User: The target is COX assembly mitochondrial protein from Mucoromycota: MGKTQQSELSNPFVNRETQQLHALTRAEEEACFKDLKQRALVKCSEAVQDFVKCSQDHNVTVVITCRGKARAMNDCLKQYTTQEELDKLKLAKIERKTEILTARART

The starting nanobody, numbered sequentially rather than by an antibody scheme, is: QVQLQESGGGLVQAGGSLRLSCAASGSIDDYMFTGWYRQAPGKQREFVAISAGIVDVYAGSVKGRFTISRDNAKNTVYLQMNSLEPEDTAVYYCNVDDGDTDYWGQGTQVTVSA

Predicted starting complex, target first:
Amino acid sequence: MGKTQQSELSNPFVNRETQQLHALTRAEEEACFKDLKQRALVKCSEAVQDFVKCSQDHNVTVVITCRGKARAMNDCLKQYTTQEELDKLKLAKIERKTEILTARART
Amino acid sequence: QVQLQESGGGLVQAGGSLRLSCAASGSIDDYMFTGWYRQAPGKQREFVAISAGIVDVYAGSVKGRFTISRDNAKNTVYLQMNSLEPEDTAVYYCNVDDGDTDYWGQGTQVTVSA
């Protein structure tokens, strides 16, 4: 009794995975987004380095001169920063949290 | 057509901080090229900070002191300027590039006194 502190979705079409995604705090969700961004930067490191070098070499003309490299970098990053990828990270964090809480309850 | 309006400039003592805002009349997404440039009297306009998607780059003279950010829900780009020096005195311009056209604000004056 009195264990209804979590917000619950009233939408009956929310599947089990979507309901689990709402179990994270705001801080935990931000951590997932930071993790996602870091992973994307690693995957796209060559394109990122090309843009960064261009911006450093063309201090006055960055917007025009480096536009193509910025597009190439962002095309790569978009592949790894989808909502689907974010949801995978959120679910992994929920599973880890549940395992920790279950272990504590047994001890 | 995007219109940009800068605000937050002013007079500040060396070592102080200011936060510039740039309100856009159109939508900004995570992957638009946005940035800040500055122009001191008698000098060329120079790059200060660029945000291109999730990658931010800074001019060497401001790295570690200035931070670019954006709030796409408010169609606003920000420049947090800390540890200001007299050499930072300039008119600061906001820029947004939608991939085809770059748009510029009219500028906001920042004056850093010794």

All structures and binding changes here are computed predictions, not measurements.

What happens when the nanobody takes F33Y in CDR1 together with I50M, G53T and V57M in CDR2?

Expert: The modelled interface deteriorates. In the parent sequence, F33 rests against target F51, V62, V63 and A70, I50 meets target V62, V57 meets target F51, and G53 grazes target N74. The variant cannot be placed reliably, and no single edit can be blamed.

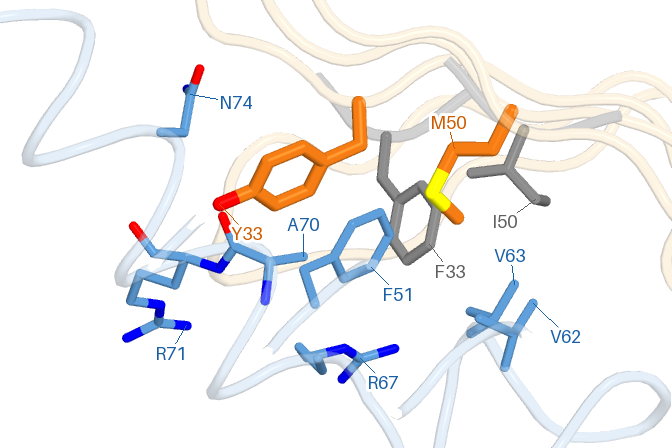
F33Y and I50M near target F51, V62, V63 and A70, with old side chains gray, new ones orange and target residues blue. In every panel, a dashed line is a polar contact in that particular model; some don't hold up in repeat predictions, and the text doesn't count them.

User: What about A52V in CDR2?

Expert: It is predicted to destabilize the complex. Binder A52 sits against target F51. The variant's binding geometry is uncertain, but there may be little room for more than alanine's methyl group.

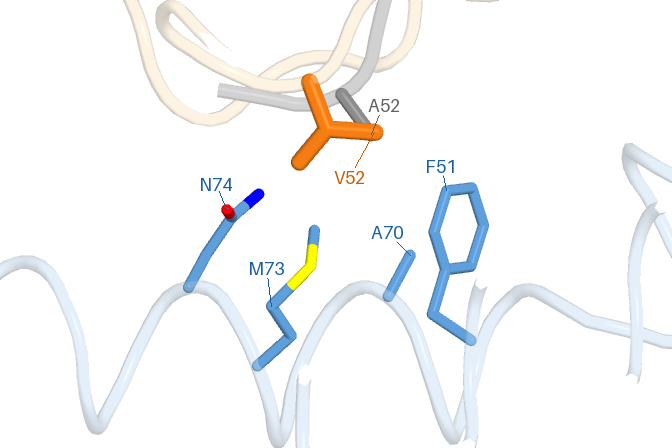
A52V overlaid on the parent's pose, near target F51, A70, M73 and N74.

User: And V55A, in the same loop?

Expert: The modelled interface deteriorates sharply. Binder V55 nestles among target V48, F51 and M73. Alanine yields no dependable pose, probably because it fills too little of this hydrophobic patch.

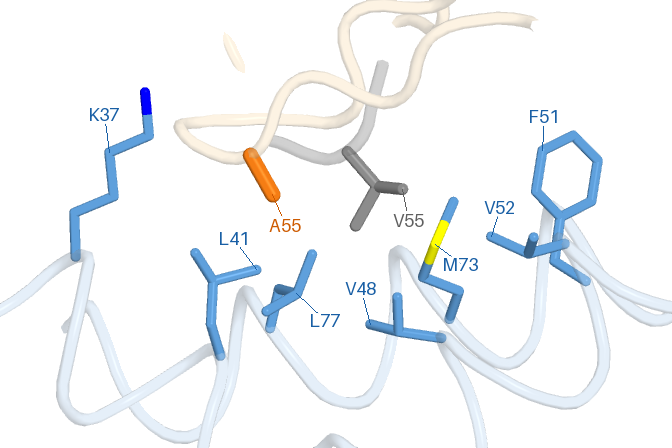
V55A beside target V48, F51 and M73.

User: How does G99D in CDR3 fare?

Expert: This edit is predicted to destabilize the complex. The backbone of binder G99 hydrogen-bonds to target R71. Aspartate might seem a natural partner for arginine, yet no clear binding mode emerges, so the loop may need glycine's flexibility.

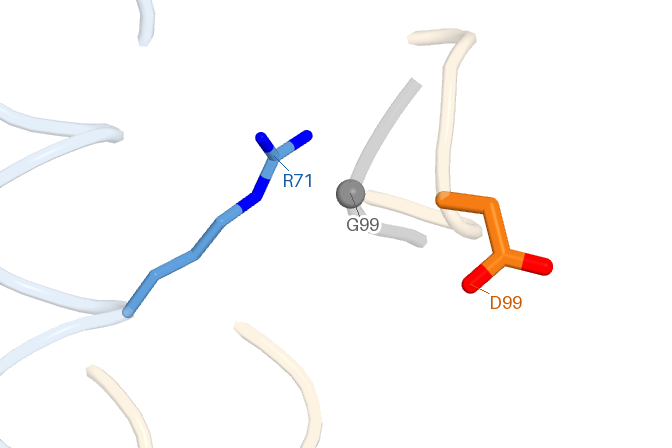
G99D overlaid on the parent's pose, beside target R71.

User: What does D97N do in that loop?

Expert: The modelled interface deteriorates. Binder D97 touches target V63 and forms a salt bridge with target R67. The variant's pose is uncertain, but asparagine is similar in size and neutral, suggesting that the charge matters.

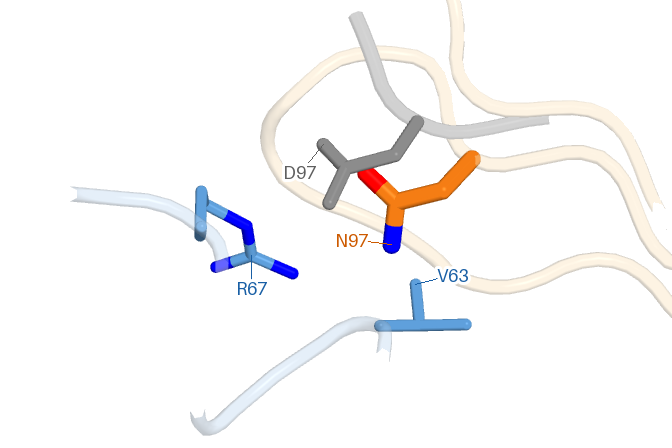
D97N with target V63 and R67.

User: Suppose Y31K, G53A, V57D and D100Q are combined, spanning all three CDRs?

Expert: Together they are predicted to destabilize the complex, leaving no reliable pose. Binder Y31 lies against target N74 and K78, with hydrogen bonds to target N74 and T81. Binder V57 contacts target F51, while G53 and D100 only brush the target. Losing the tyrosine or putting a charge beside target F51 could each be costly, but the effects cannot be separated.

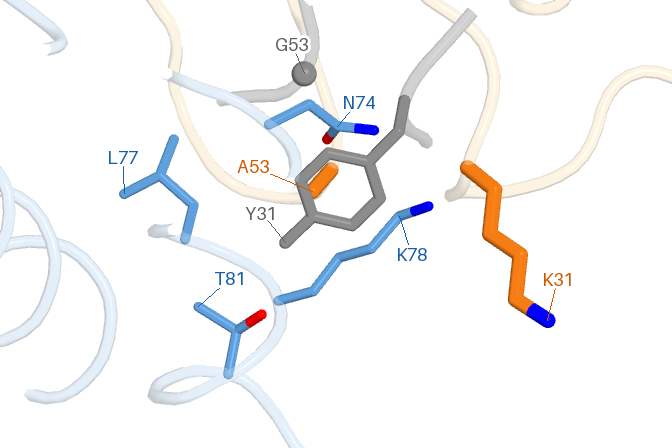
Y31K and G53A near target N74, L77, K78 and T81.

User: What about A52W?

Expert: The modelled interface deteriorates, and the variant has no trustworthy placement. With both valine and tryptophan disfavored, the space against target F51 appears to suit a small residue.

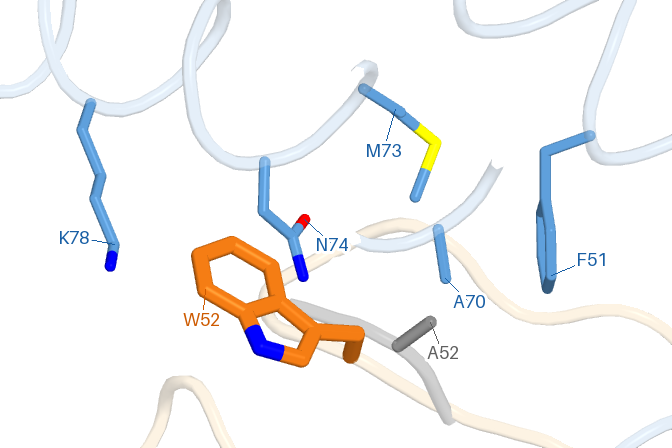
A52W overlaid on the parent's pose, near target F51, M73 and N74.

User: And G53F in CDR2?

Expert: The modelled interface improves. Where glycine only grazes target N74, phenylalanine lies against target L77, K78 and T81. The newly covered surface apparently outweighs binder Y31 losing its packing against target N74 and its hydrogen bond to target T81. G53F joins the parent sequence.

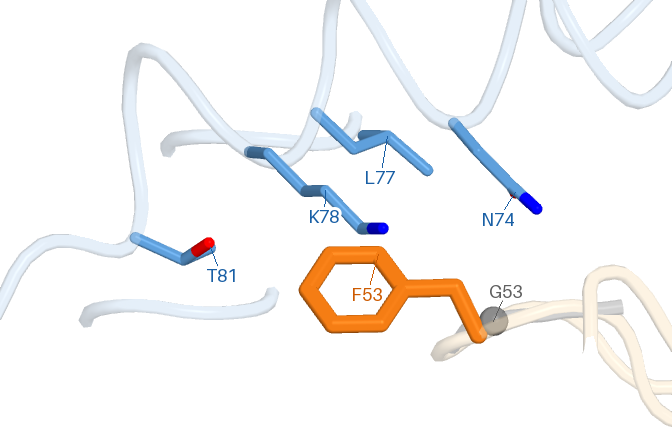
G53F with target N74, L77, K78 and T81.

User: On that parent sequence, what does G99K do?

Expert: It is predicted to destabilize the complex. Lysine keeps the backbone hydrogen bond to target R71 but adds no contact, and binder A52 loses touch with target F51.

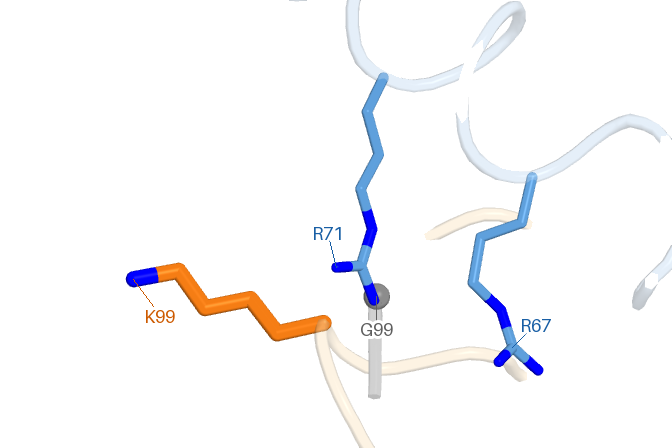
G99K beside target R67 and R71.

User: How about F33Y, F53L, V55R and V57L together?

Expert: The modelled interface deteriorates greatly, with no settled pose. In the parent sequence, F33 meets target V63 and A70, F53 target L77, K78 and T81, V55 target V48 and M73, and V57 target F51 and V52. Arginine in a hydrophobic patch is a plausible problem, though any of the edits could contribute.

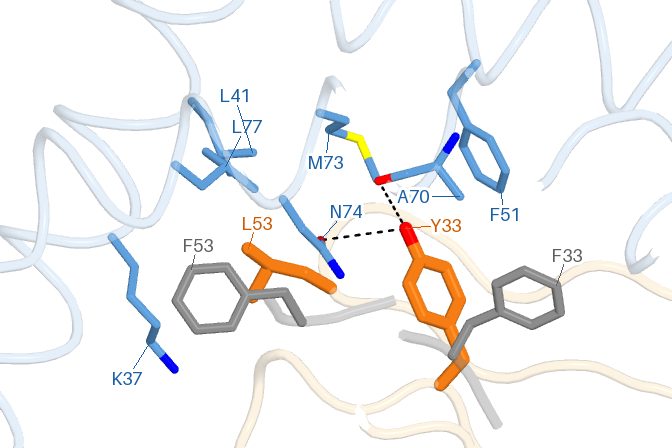
F33Y and F53L near target F51, A70, M73 and L77.

User: What does F53S do alone?

Expert: It is predicted to destabilize the complex. Serine gains a hydrogen bond to target N74, which seems a poor exchange for the ring's contacts with target L77, K78 and T81.

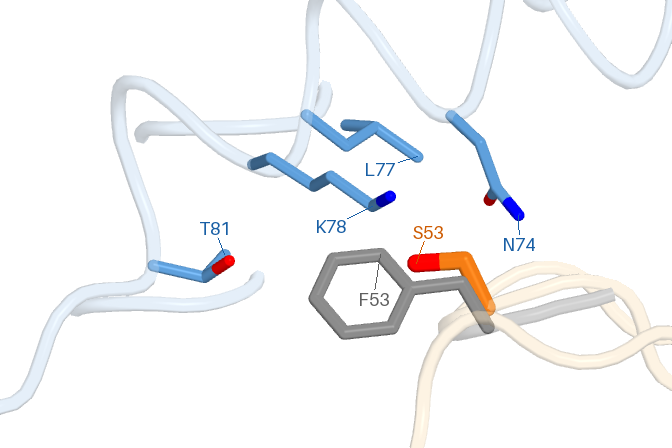
F53S with target N74, L77, K78 and T81.

User: And F53L alone?

Expert: The modelled interface deteriorates severely, and the nanobody cannot be positioned with confidence. Hydrophobicity alone seems insufficient against target L77, K78 and T81, where a broad, flat ring may fit better.

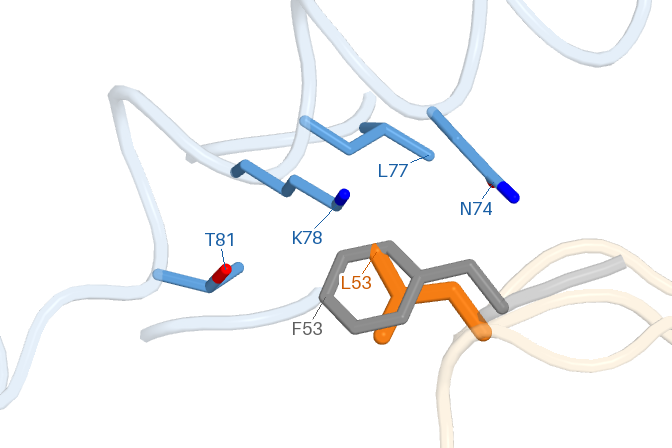
F53L near target N74, L77, K78 and T81.

User: What about F53N?

Expert: This is predicted to destabilize the complex strongly. A small polar amide replaces the ring, and no reliable pose remains. The contacts do not explain why asparagine and leucine cost more than serine.

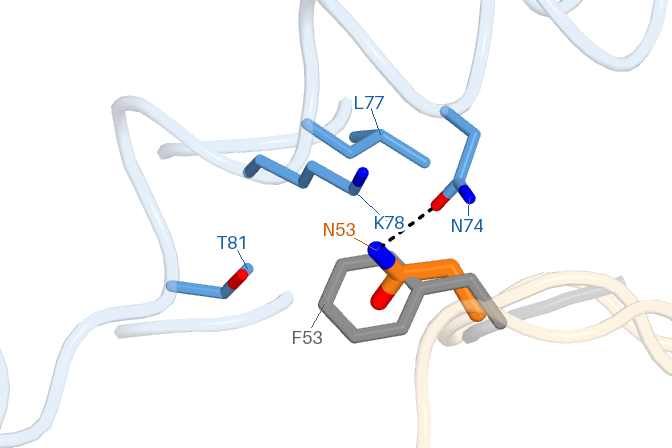
F53N beside target N74, L77, K78 and T81.

User: Back in CDR3, how does G99R fare?

Expert: The modelled interface deteriorates. Arginine loses the backbone hydrogen bond to target R71 and only skims target R67 and R71. Binder F33 gains contact with target R71, while binder D102 leaves target V63. Since either charge is disfavored at binder position 99, glycine's size or flexibility is probably what counts.

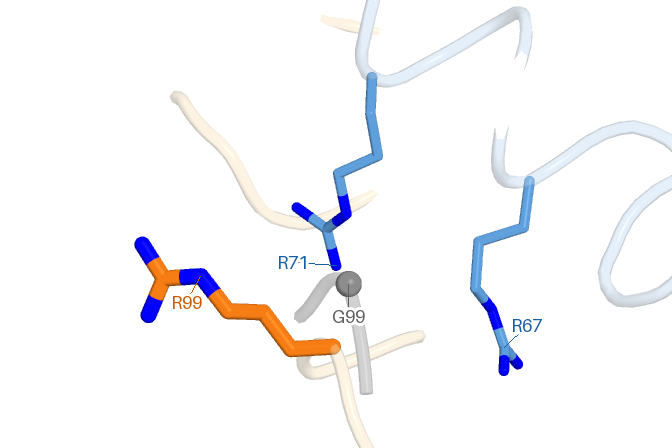
G99R with target R67 and R71.

User: And D102N, also in CDR3?

Expert: It is predicted to stabilize the complex. Binder D102 touches target V63, but its starting salt bridge to target R67 is already absent in the parent sequence, so its charge may be dispensable. Asparagine contacts target I64 instead. Binder F33 gains target R67, framework R45 reaches target V60, and binder I50 shifts from target V62 to F51, while framework F47 loses its packing and backbone hydrogen bond with target N59. No one contact clearly explains the gain. D102N is carried forward.

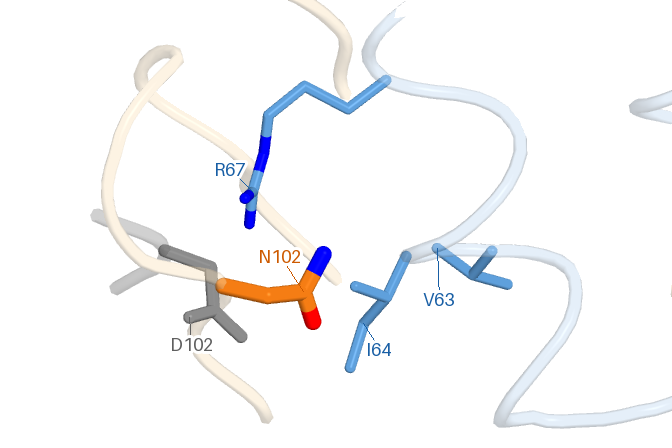
D102N near target V63, I64 and R67.

User: What does V57L do by itself?

Expert: The modelled interface deteriorates markedly. Binder V57 now touches target V52 and Q56, whereas leucine keeps only V52. The longer side chain may fit poorly, though that contact change hardly explains so large an effect.

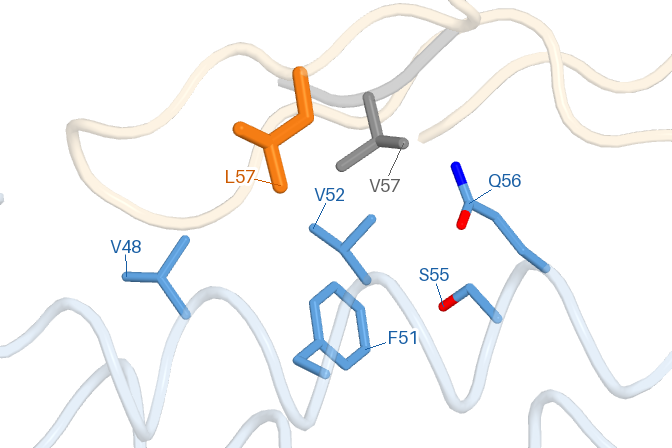
V57L beside target F51, V52, S55 and Q56.

User: What about M32L and F33M in CDR1, with V57T in CDR2 and D98Y in CDR3?

Expert: The modelled interface improves. Binder L32 keeps methionine's contacts with target A70 and R71 and its backbone hydrogen bond to target N74, and adds target R67. Flexible M33 retains target V63, R67 and A70 and adds target F51. Binder T57, shaped like valine but bearing a hydroxyl, trades target V52 for F51 and hydrogen-bonds to target S55 and Q56. Binder position 98 makes no steady contact before or after.

Elsewhere, binder F47 regains target N59 and adds target S55, while binder R45 and W104 leave target V60 and binder I50 leaves target F51. All four edits are kept, and none can be credited alone.

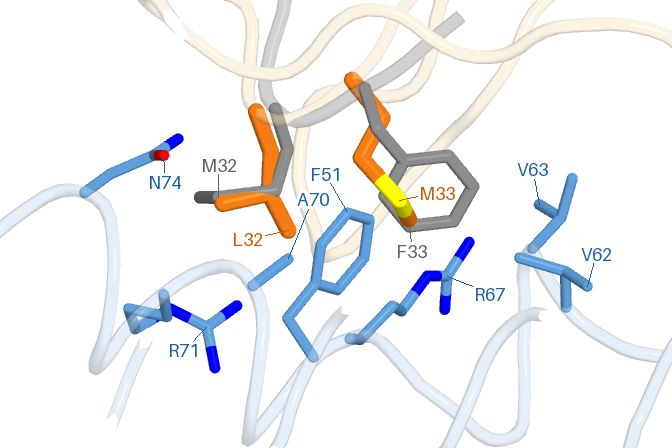
F33M and M32L near target F51, V63, R67, A70 and R71.

User: Which design is best overall?

Expert: The one carrying M32L, F33M, G53F, V57T, D98Y and D102N. Its modelled interface improves greatly on the start and is predicted with confidence.

Its sequence is: QVQLQESGGGLVQAGGSLRLSCAASGSIDDYLMTGWYRQAPGKQREFVAISAFIVDTYAGSVKGRFTISRDNAKNTVYLQMNSLEPEDTAVYYCNVDYGDTNYWGQGTQVTVSA

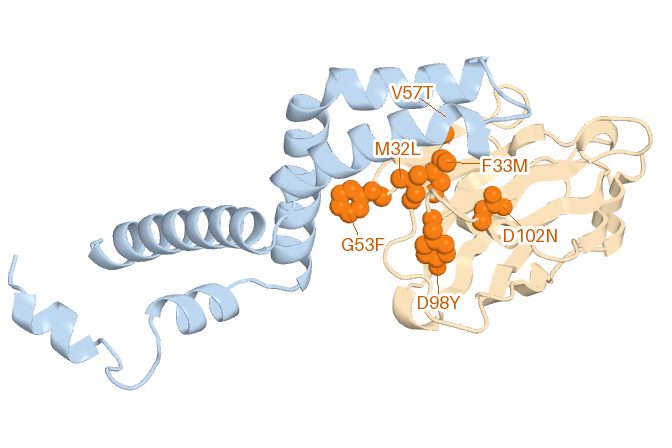
The final complex, with the target pale blue, the nanobody pale orange and side chains that differ from the start as orange spheres.

User: What does this target want from a binder?

Expert: The predictions favor closely fitted hydrophobic contacts along its helices. In CDR2, that means aromatic F53 against target L77, K78 and T81, small A52 against target F51, and V55 against target V48 and M73. Binder L32, M33 and hydrogen-bonding T57 are supported only as a group with Y98. Binder I54 covers target K37, L41 and L77, and framework Y37, F47 and W104 gather around target V62 and V63, though no variant tests them.

In CDR3, the predictions favor negatively charged D97 for the salt bridge to target R67, glycine at 99, whose backbone now bonds to that same arginine, and neutral N102 beside target V63. They argue against enlarging binder position 52, shrinking 55, replacing the ring at 53, placing leucine at 57, neutralizing 97 or adding a charged side chain at 99.